Designing a minibinder against Streptococcus suis restriction endonuclease subunit S

The target is restriction endonuclease subunit S from Streptococcus suis, or possibly one domain of it.

Target sequence: MTKEKSTVPRLRFPGFTDAWKQRKLGEVADFSIKTNSLSRDKLSSYFYEVQNIHYGDILTKYDAILDVCNKELPSIIGSTISDFADALLSEGDIVFADAAEDSTVGKAIEVRNFKGKNVVSGLHTIVARPKVSYAPYYLGYLINSTAYHNQILPLMQGTKVSSISKANLKSTTVVFPTLPEQEAIGSFFSDLDQLITLHQRK

Starting binder sequence: SKFARFTRKILDHIFDVKDENESYSDEEIEEVYDLKEEIEEELEKVLKEEETEDTKIELEILKKQLLGFRPVVSSR

The predicted pose of the binder on its target:
């Protein structure tokens, strides 16, 4: 009896008319990717073989899309690839910050453009690895929308440090237009964010 | 920046979905047109200030994409 709910966006590129089907995140992503619990004193700006995504950087430094090659990520001091081989992130992985001191808990990034770099997910992070194809950047922008974050707000626990669980994230819903429409949305926001960056450097 | 605020507003208009059987009000549709007009005005200011021809071309492409957005008019 669990037919996918059909929704319609308020604003749309021309040429698209299909309804957007809702899916539970737990049905479309694998949450079994390992994370570590390394504090910042185990991380360095000096290069080592494995780079790390710390939740504090998700909350304060990174945008919806983390471009690994073009961002300065800390390395795990003394790390080798063999120590972390089964925890490496992949193109299109989504990484959530599962703790914060405010309502930004559940802010997430889509990780892209590794260019051979080895990255793992660290303290207070949850990795969702999509099991379905999606257009680049699409999920990063969807998950950072107000509509998605409003699903996180009632699931938060704690008053000083808020947290969310894998079970909470699995219960949230995401929407999937056709791949061409996802491509239009993802590329538009990626281009717009690049423009903002260029203009701010003037 | 104004563009960061605009990015947020556009994102939220796209992903603030309704059940396919619900209608957007005339007021909600007008909000979209007001937003597009405001963004177009700001893009024109940036275009006038930009000196680099390649960047002007990229800005014109982005403006065309932005102006291509339209509110979904419910088909009943």
């Amino acid at each position: 009896m669990t037919k996918e709910k059909s929704t319609v966006p308020r604003l749309r590129f021309p040429g698209f008319t299909d309804a957007w089907k809702q899916r539970k995140l737990g049905e479309v992503a694998d949450f079994s990717i390992k994370t570590n619990s390394l504090s910042r004193d185990k991380l360095s700006s000096y290069f080592y073989e494995v780079q790390n995504i710390h939740y504090g950087d998700i909350l304060t430094k990174y945008d919806a899309i983390l471009d690994v090659c073009n961002k300065e990520l800390p390395s795990i001091i003394g790390s080798t690839i063999s120590d972390f081989a089964d925890a490496l992130l992949s193109e299109g992985d989504i990484v959530f910050a599962d703790a914060a001191e405010d309502s930004t808990v559940g802010k997430a990034i889509e990780v892209r453009n590794f260019k051979g770099k080895n990255v793992v997910s660290g303290l207070h992070t949850i990795v969702a690895r999509p099991k379905v194809s999606y257009a680049p950047y699409y999920l990063g922008y969807l998950i950072n929308s107000t509509a998605y974050h409003n699903q996180i707000l009632p699931l938060m626990q704690g008053t000083k440090v808020s947290s969310i669980s894998k079970a909470n994230l699995k219960s949230t819903t995401v929407v999937f237009p056709t791949l061409p429409e996802q491509e239009a949305i993802g590329s538009f926001f990626s281009d717009l964010d690049q423009l903002i960056t260029l203009h701010q450097r003037k | 920046s104004k563009f960061a605020r605009f990015t947020r507003k556009i994102l939220d208009h796209i992903f603030d979905v309704k059940d396919e059987n619900e209608s957007y009000s005339d007021e909600e549709i007008e909000e979209v047109y007001d937003l597009k007009e405001e963004i177009e005005e700001e893009l024109e200011k940036v275009l006038k200030e930009e000196e680099t021809e390649d960047t002007k071309i990229e800005l014109e492409i982005l403006k065309k994409q932005l102006l291509g957005f339209r509110p979904v008019v419910s088909s009943r």

Every structure and binding outcome here is a computed prediction, not a measurement.

1. For Lys18Tyr, predicted binding is unchanged relative to the starting design, our first baseline. This binder loop residue hydrogen bonds to target Val8 backbone to backbone, a link that survives the substitution. The tyrosine adds contact with target Val8 and Arg10, but binder Tyr24 loses its hydrogen bonds to the backbone of target Val8 and Pro9. Gains and losses may cancel, and lysine stays.

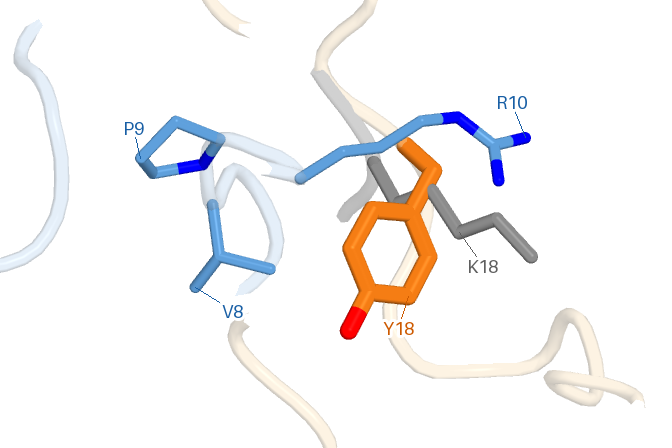
Lys18Tyr beside target Val8, Pro9 and Arg10, with the old side chain in gray, the new one in orange and target residues in blue. These views use one predicted model apiece and draw its polar contacts as dashes; the text follows the consensus of the predictions, so the two can differ.

2. The Gln65Asn + Arg70Gly variant is predicted to bind about as well as the baseline. In the binder's third helix, Gln65 rests against target Phe188, which the shorter asparagine only grazes. Glycine at loop position 70 preserves the backbone hydrogen bond to target Arg12, suggesting that the binder's arginine side chain adds little. Neither substitution is kept.

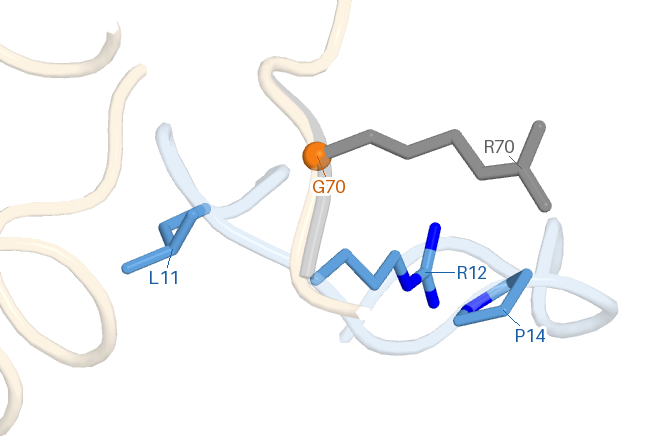
Arg70Gly with target Leu11, Arg12 and Pro14.

3. His13Phe + Pro71Gln looks binding-neutral in the model. Like histidine, phenylalanine in the first helix lies against target Arg10 and Leu11, and its backbone now hydrogen bonds to that of Arg10. Loop position 71 only brushes those same residues before and after. Meanwhile, binder Val32 and Val46 lose contact with target Leu11 and His199, respectively. The baseline stands.

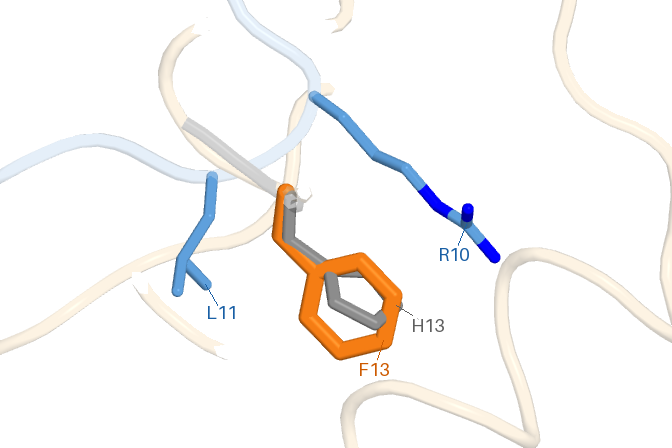
His13Phe next to target Arg10 and Leu11.

4. With His13Asp + Val32Glu, the computed binding call is no real change. Both substitutions put acids near target Arg10, and Glu32, in the binder's second helix, forms a salt bridge with it. However, binder Lys9 now brings its own positive charge near that arginine, and binder Phe69 loses contact with target Phe188. These costs may offset the new attraction, and the pair is dropped.

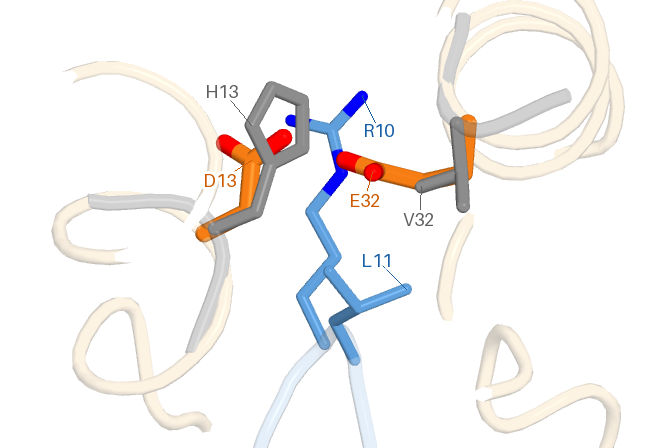
His13Asp + Val32Glu around target Arg10 and Leu11.

5. The Phe3Leu variant is expected to leave the binder better able to bind the target. Near the start of the first helix, both side chains sit against target Ile196. With leucine, neighboring binder Ala4 also reaches Ile196, and binder Ile10 trades target Phe188 for target Leu11. A smaller hydrophobic residue may let this helix settle more comfortably against the target's helix. This variant becomes the baseline.

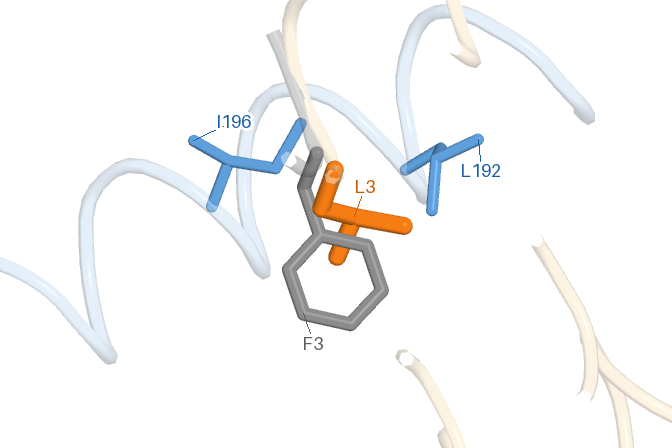
Phe3Leu with target Leu192 and Ile196.

6. Pro71Ser seems to hurt predicted binding. Both proline and serine merely skim target Arg10 and Leu11, so direct contacts do not explain the result. Elsewhere, binder Ile10 loses contact with target Leu11, and binder Tyr24 loses its bond to target Pro9. Proline can stiffen a loop, but glutamine was tolerated here alongside His13Phe, so proline itself does not appear essential. The baseline retains Pro71.

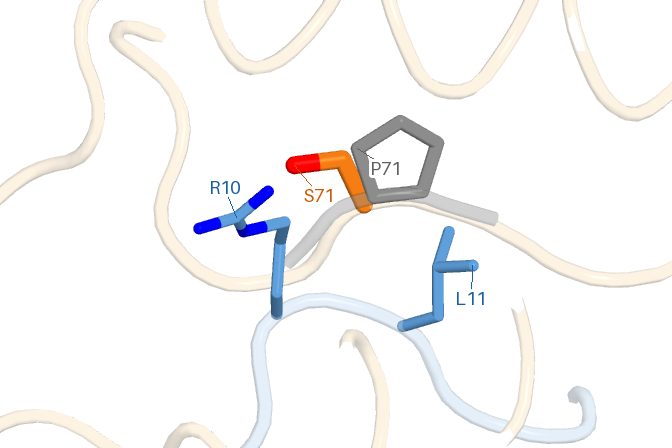
Pro71Ser near target Arg10 and Leu11.

7. For Val46Asn, modelled binding is weakened relative to the baseline. Valine in the second helix leans on target His199, and asparagine keeps that contact while adding a hydrogen bond to it. An amide must give up bonds to water as it enters an interface, so the new bond may not repay the loss of a nonpolar side chain. Valine stays.

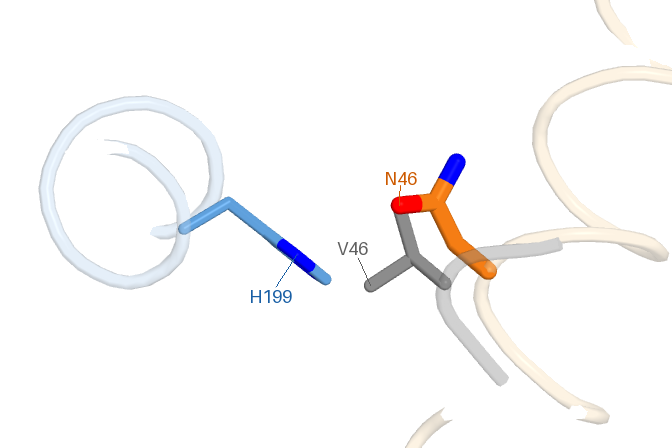
Val46Asn beside target His199.

8. The Leu62Asp variant is predicted to leave the binder about as able to bind as before. Leucine in the third helix touches target Phe188, Asp191, Leu192 and Leu195, whereas aspartate makes no lasting contact with this largely hydrophobic patch. Other binder residues may compensate: Leu3 and Val46 pick up target Leu195, and Ile10 regains target Phe188. The substitution is not carried forward.

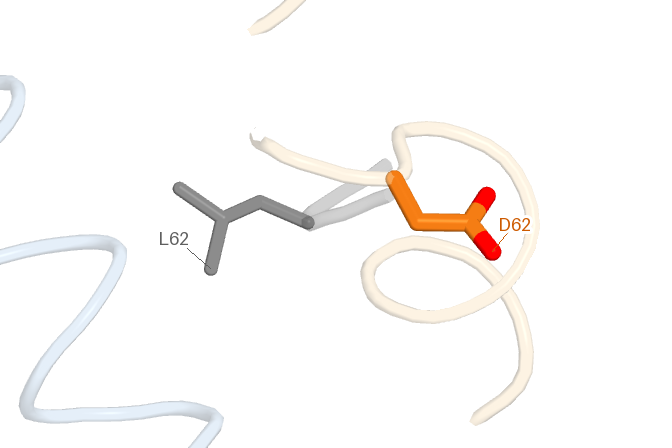
Leu62Asp with the old binder overlaid on the new pose and no target residue near enough to draw.

9. Asp16Gln appears neutral for predicted binding. Aspartate, in the loop after the first helix, forms a salt bridge with target Arg10. Uncharged glutamine gives that up and makes only glancing contact with target Arg10 and Ala147. The bridge therefore seems dispensable, perhaps because the binder has other acids near that arginine. The baseline is unchanged.

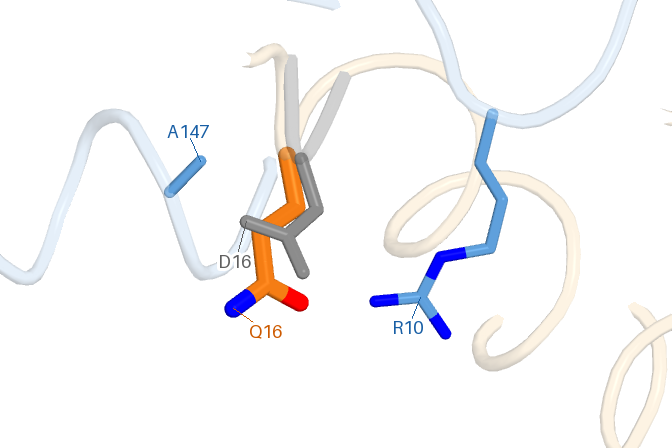
Asp16Gln with target Arg10 and Ala147.

10. For Glu58Gln + Val72Met, the prediction is level with the baseline. Glutamine removes a negative charge from the third helix near target Asp191, which should ease repulsion. In the binder's tail, methionine reproduces valine's contacts with target Pro9, Arg10 and Arg12, including the backbone hydrogen bond to Arg10. The repulsion may have been mild to begin with, and neither substitution is adopted.

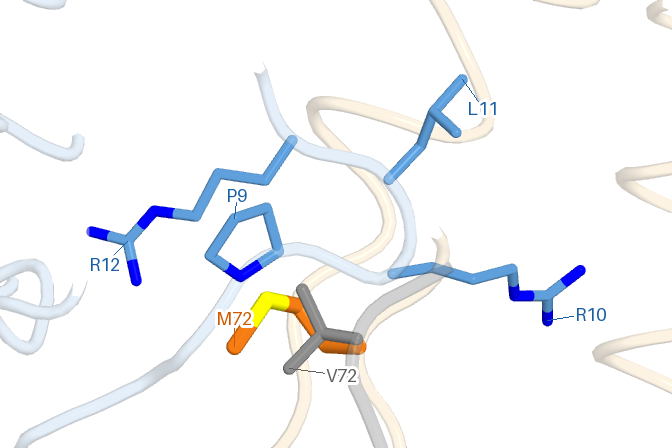
Val72Met alongside target Pro9, Arg10, Leu11 and Arg12.

11. The Thr7Ser + Asp16Arg variant is expected to bind much as the baseline does. In the first helix, serine lacks threonine's methyl group and loses target Phe189 while keeping Leu192. Arginine at binder position 16 replaces the salt bridge to target Arg10 with a like-charge pairing. Both changes sound costly, but new contacts from binder Ile10 to target Phe188 and binder Leu11 to target Ser145 may cushion them. The pair is set aside.

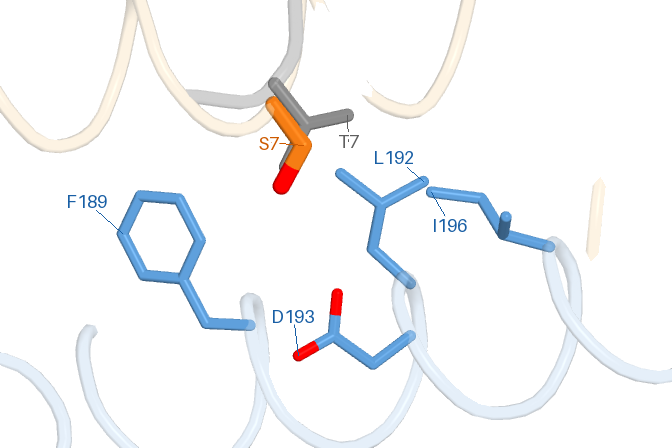
Thr7Ser with target Phe189, Leu192, Asp193 and Ile196.

12. Leu62Phe + Val72Glu comes out binding-neutral in the model. Phenylalanine holds on to target Phe188 and Leu192 but lets go of Asp191 and Leu195. Glutamate keeps the backbone bond to target Arg10 and touches target Val8 in place of Pro9 and Arg12, forming no salt bridge with either arginine. The contacts seem rearranged to little net effect, and the baseline stays.

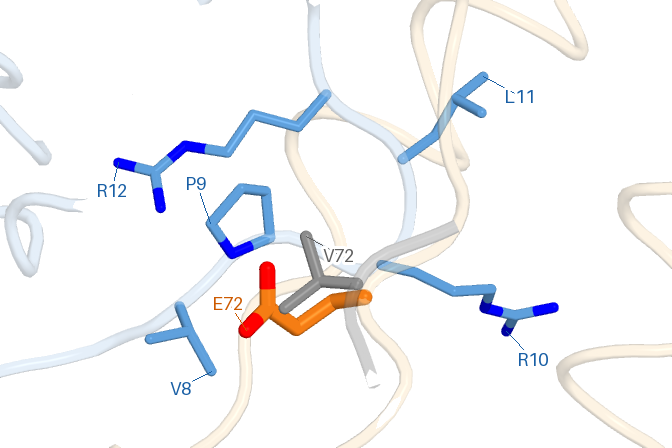
Val72Glu beside the target stretch from Val8 to Arg12.

13. With Arg70Gln, computed binding is essentially unchanged. The backbone hydrogen bond from this binder loop position to target Arg12 persists, just as it did with glycine. Such different residues all supporting the same bond suggests that the main chain does the work here. Arginine is retained.

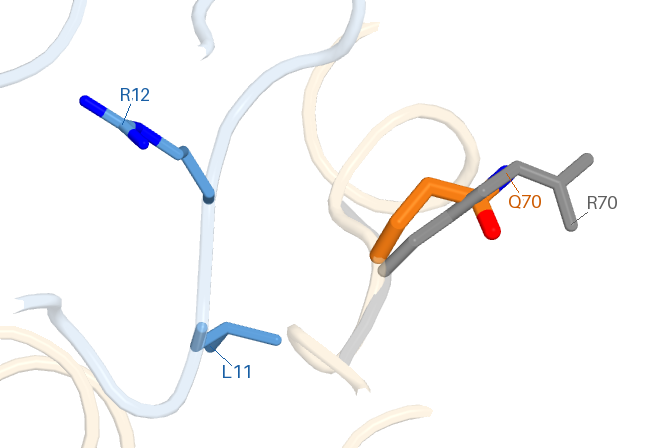
Arg70Gln near target Leu11 and Arg12.

14. The Thr7Met + Val72Trp variant is predicted to leave binding about where it was. Methionine keeps threonine's contacts with target Phe189 and Leu192 and extends to Tyr141, Asp193 and Ile196. Tryptophan lies against target Val8, Arg12 and Thr17 and preserves the backbone bond to Arg10, but gives up valine's packing against Pro9 and Arg10. A longer reach apparently need not mean a better fit, and neither substitution is kept.

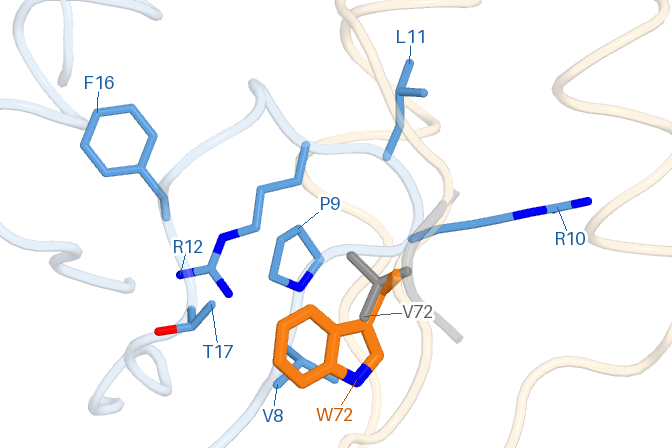
Val72Trp with target Val8 through Arg12, Phe16 and Thr17.

15. Leu59Met seems to make little difference to modelled binding. Both side chains reach from the third helix to target Leu195, and methionine finds no additional partner. The two are hydrophobic and similar in size, so they probably serve this contact equally well. Leucine remains.

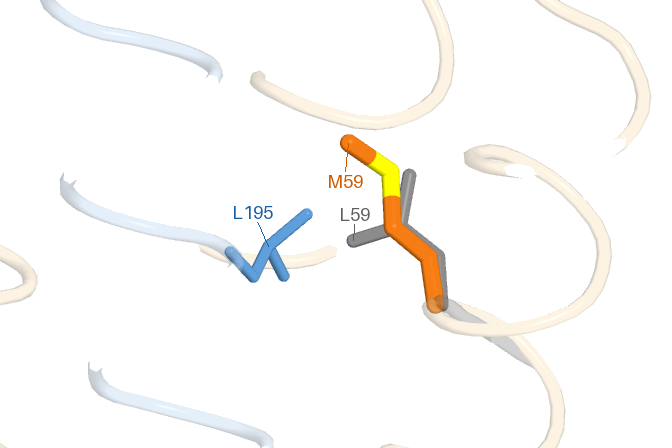
Leu59Met next to target Leu195.

16. For Phe6Trp + Gly68Val, predicted binding is weaker than the baseline's. Position 6 in the first helix has no sustained target contact with either ring. Valine at the end of the third helix gains contact with target Pro14, while binder Ile10 and Val32 both lose target Leu11. Added bulk may disturb how the binder's helices sit together, though the effect cannot be assigned to either substitution alone. Both are discarded.

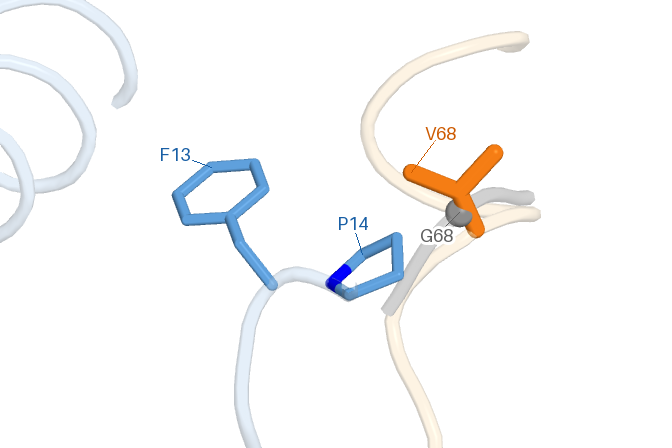
Gly68Val beside target Phe13 and Pro14.

17. The Ile10Leu variant is predicted to make the binder better able to bind the target. This first-helix position keeps target Phe189 and exchanges target Leu11 for Phe188. Isoleucine also reached Phe188 in several neutral variants, so that contact alone is an unlikely explanation. Leucine branches farther from the backbone and generally favors helices, which may give a more relaxed fit against the aromatic rings. It joins Phe3Leu in the baseline.

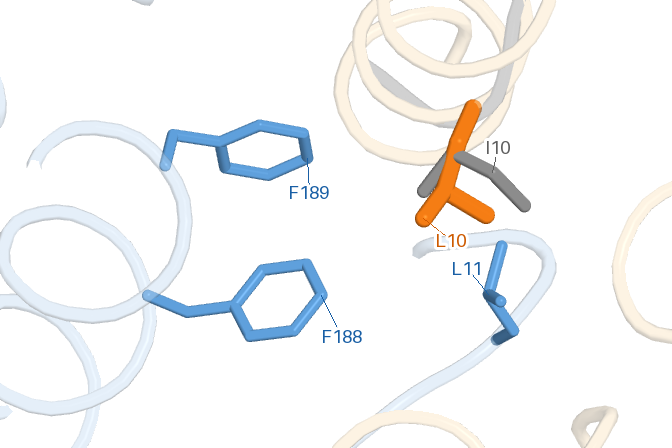
Ile10Leu with target Leu11, Phe188 and Phe189.

18. Val46Met + Phe69Met seems to help predicted binding. Met46 keeps the contact with target His199 and extends to Leu195, offering a longer nonpolar side chain where polar asparagine fared poorly. Met69, just past the third helix, touches the same target residues as phenylalanine did: Leu11, Arg12, Phe13 and Phe188. Elsewhere, binder Phe15 regains target Ile185, while binder Asp16 loses its salt bridge to target Arg10. Flexible methionines may conform better to these surfaces, but their contributions cannot be separated. Both are kept.

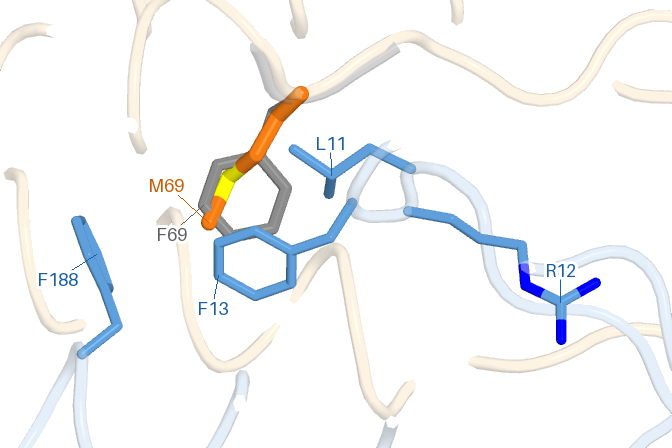
Phe69Met among target Leu11, Arg12, Phe13 and Phe188.

The best design overall carries Phe3Leu + Ile10Leu + Val46Met + Phe69Met. It is predicted to bind far better than the starting design, and its interface is modelled with confidence.

Final binder sequence: SKLARFTRKLLDHIFDVKDENESYSDEEIEEVYDLKEEIEEELEKMLKEEETEDTKIELEILKKQLLGMRPVVSSR

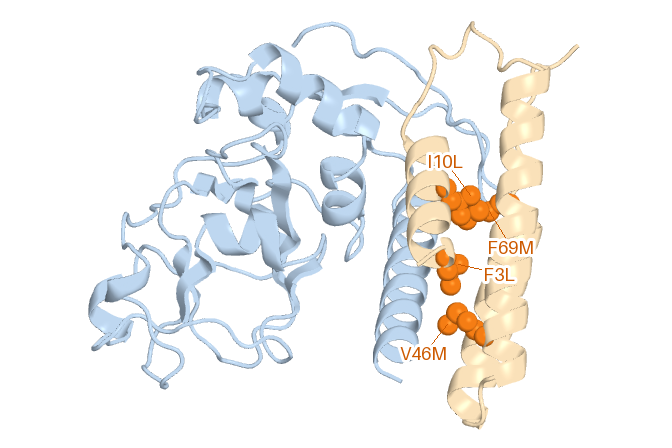
The whole final complex, with the target in pale blue, the binder in pale orange and side chains that differ from the start as orange spheres.

For this target, the predictions favor well-fitted nonpolar side chains along the helical face that runs from Phe188 to His199. On the binder, that means leucine at position 3 against target Ile196 and leucine at position 10 against target Phe188 and Phe189. Methionines at binder positions 46 and 69 are favored as a pair, one meeting target Leu195 and His199, the other spanning target Leu11 to Phe13 and Phe188. Binder Leu11, Ile14, Phe15 and Val17 extend the hydrophobic contact over a surface that includes target Trp20 and Tyr141, and binder Asp12 hydrogen bonds to target Thr146, although none of these positions was varied.

The target's loop from Ser6 to Arg12 is held in the models largely through backbone hydrogen bonds, from binder positions 13, 18, 20, 70 and 72. Those that were varied accept quite different side chains. Binder Tyr24 adds hydrogen bonds to that loop, and binder Glu31 pairs with target Arg10.

The predictions argue against asparagine at binder position 46, serine at 71, and the bulky combination of tryptophan at 6 with valine at 68. Variants that adjust charges near target Arg10 or Asp191, or enlarge binder residue 72, bring no predicted gain. What the models favor is preserving the backbone pairing while refining the shape of hydrophobic residues already at the interface.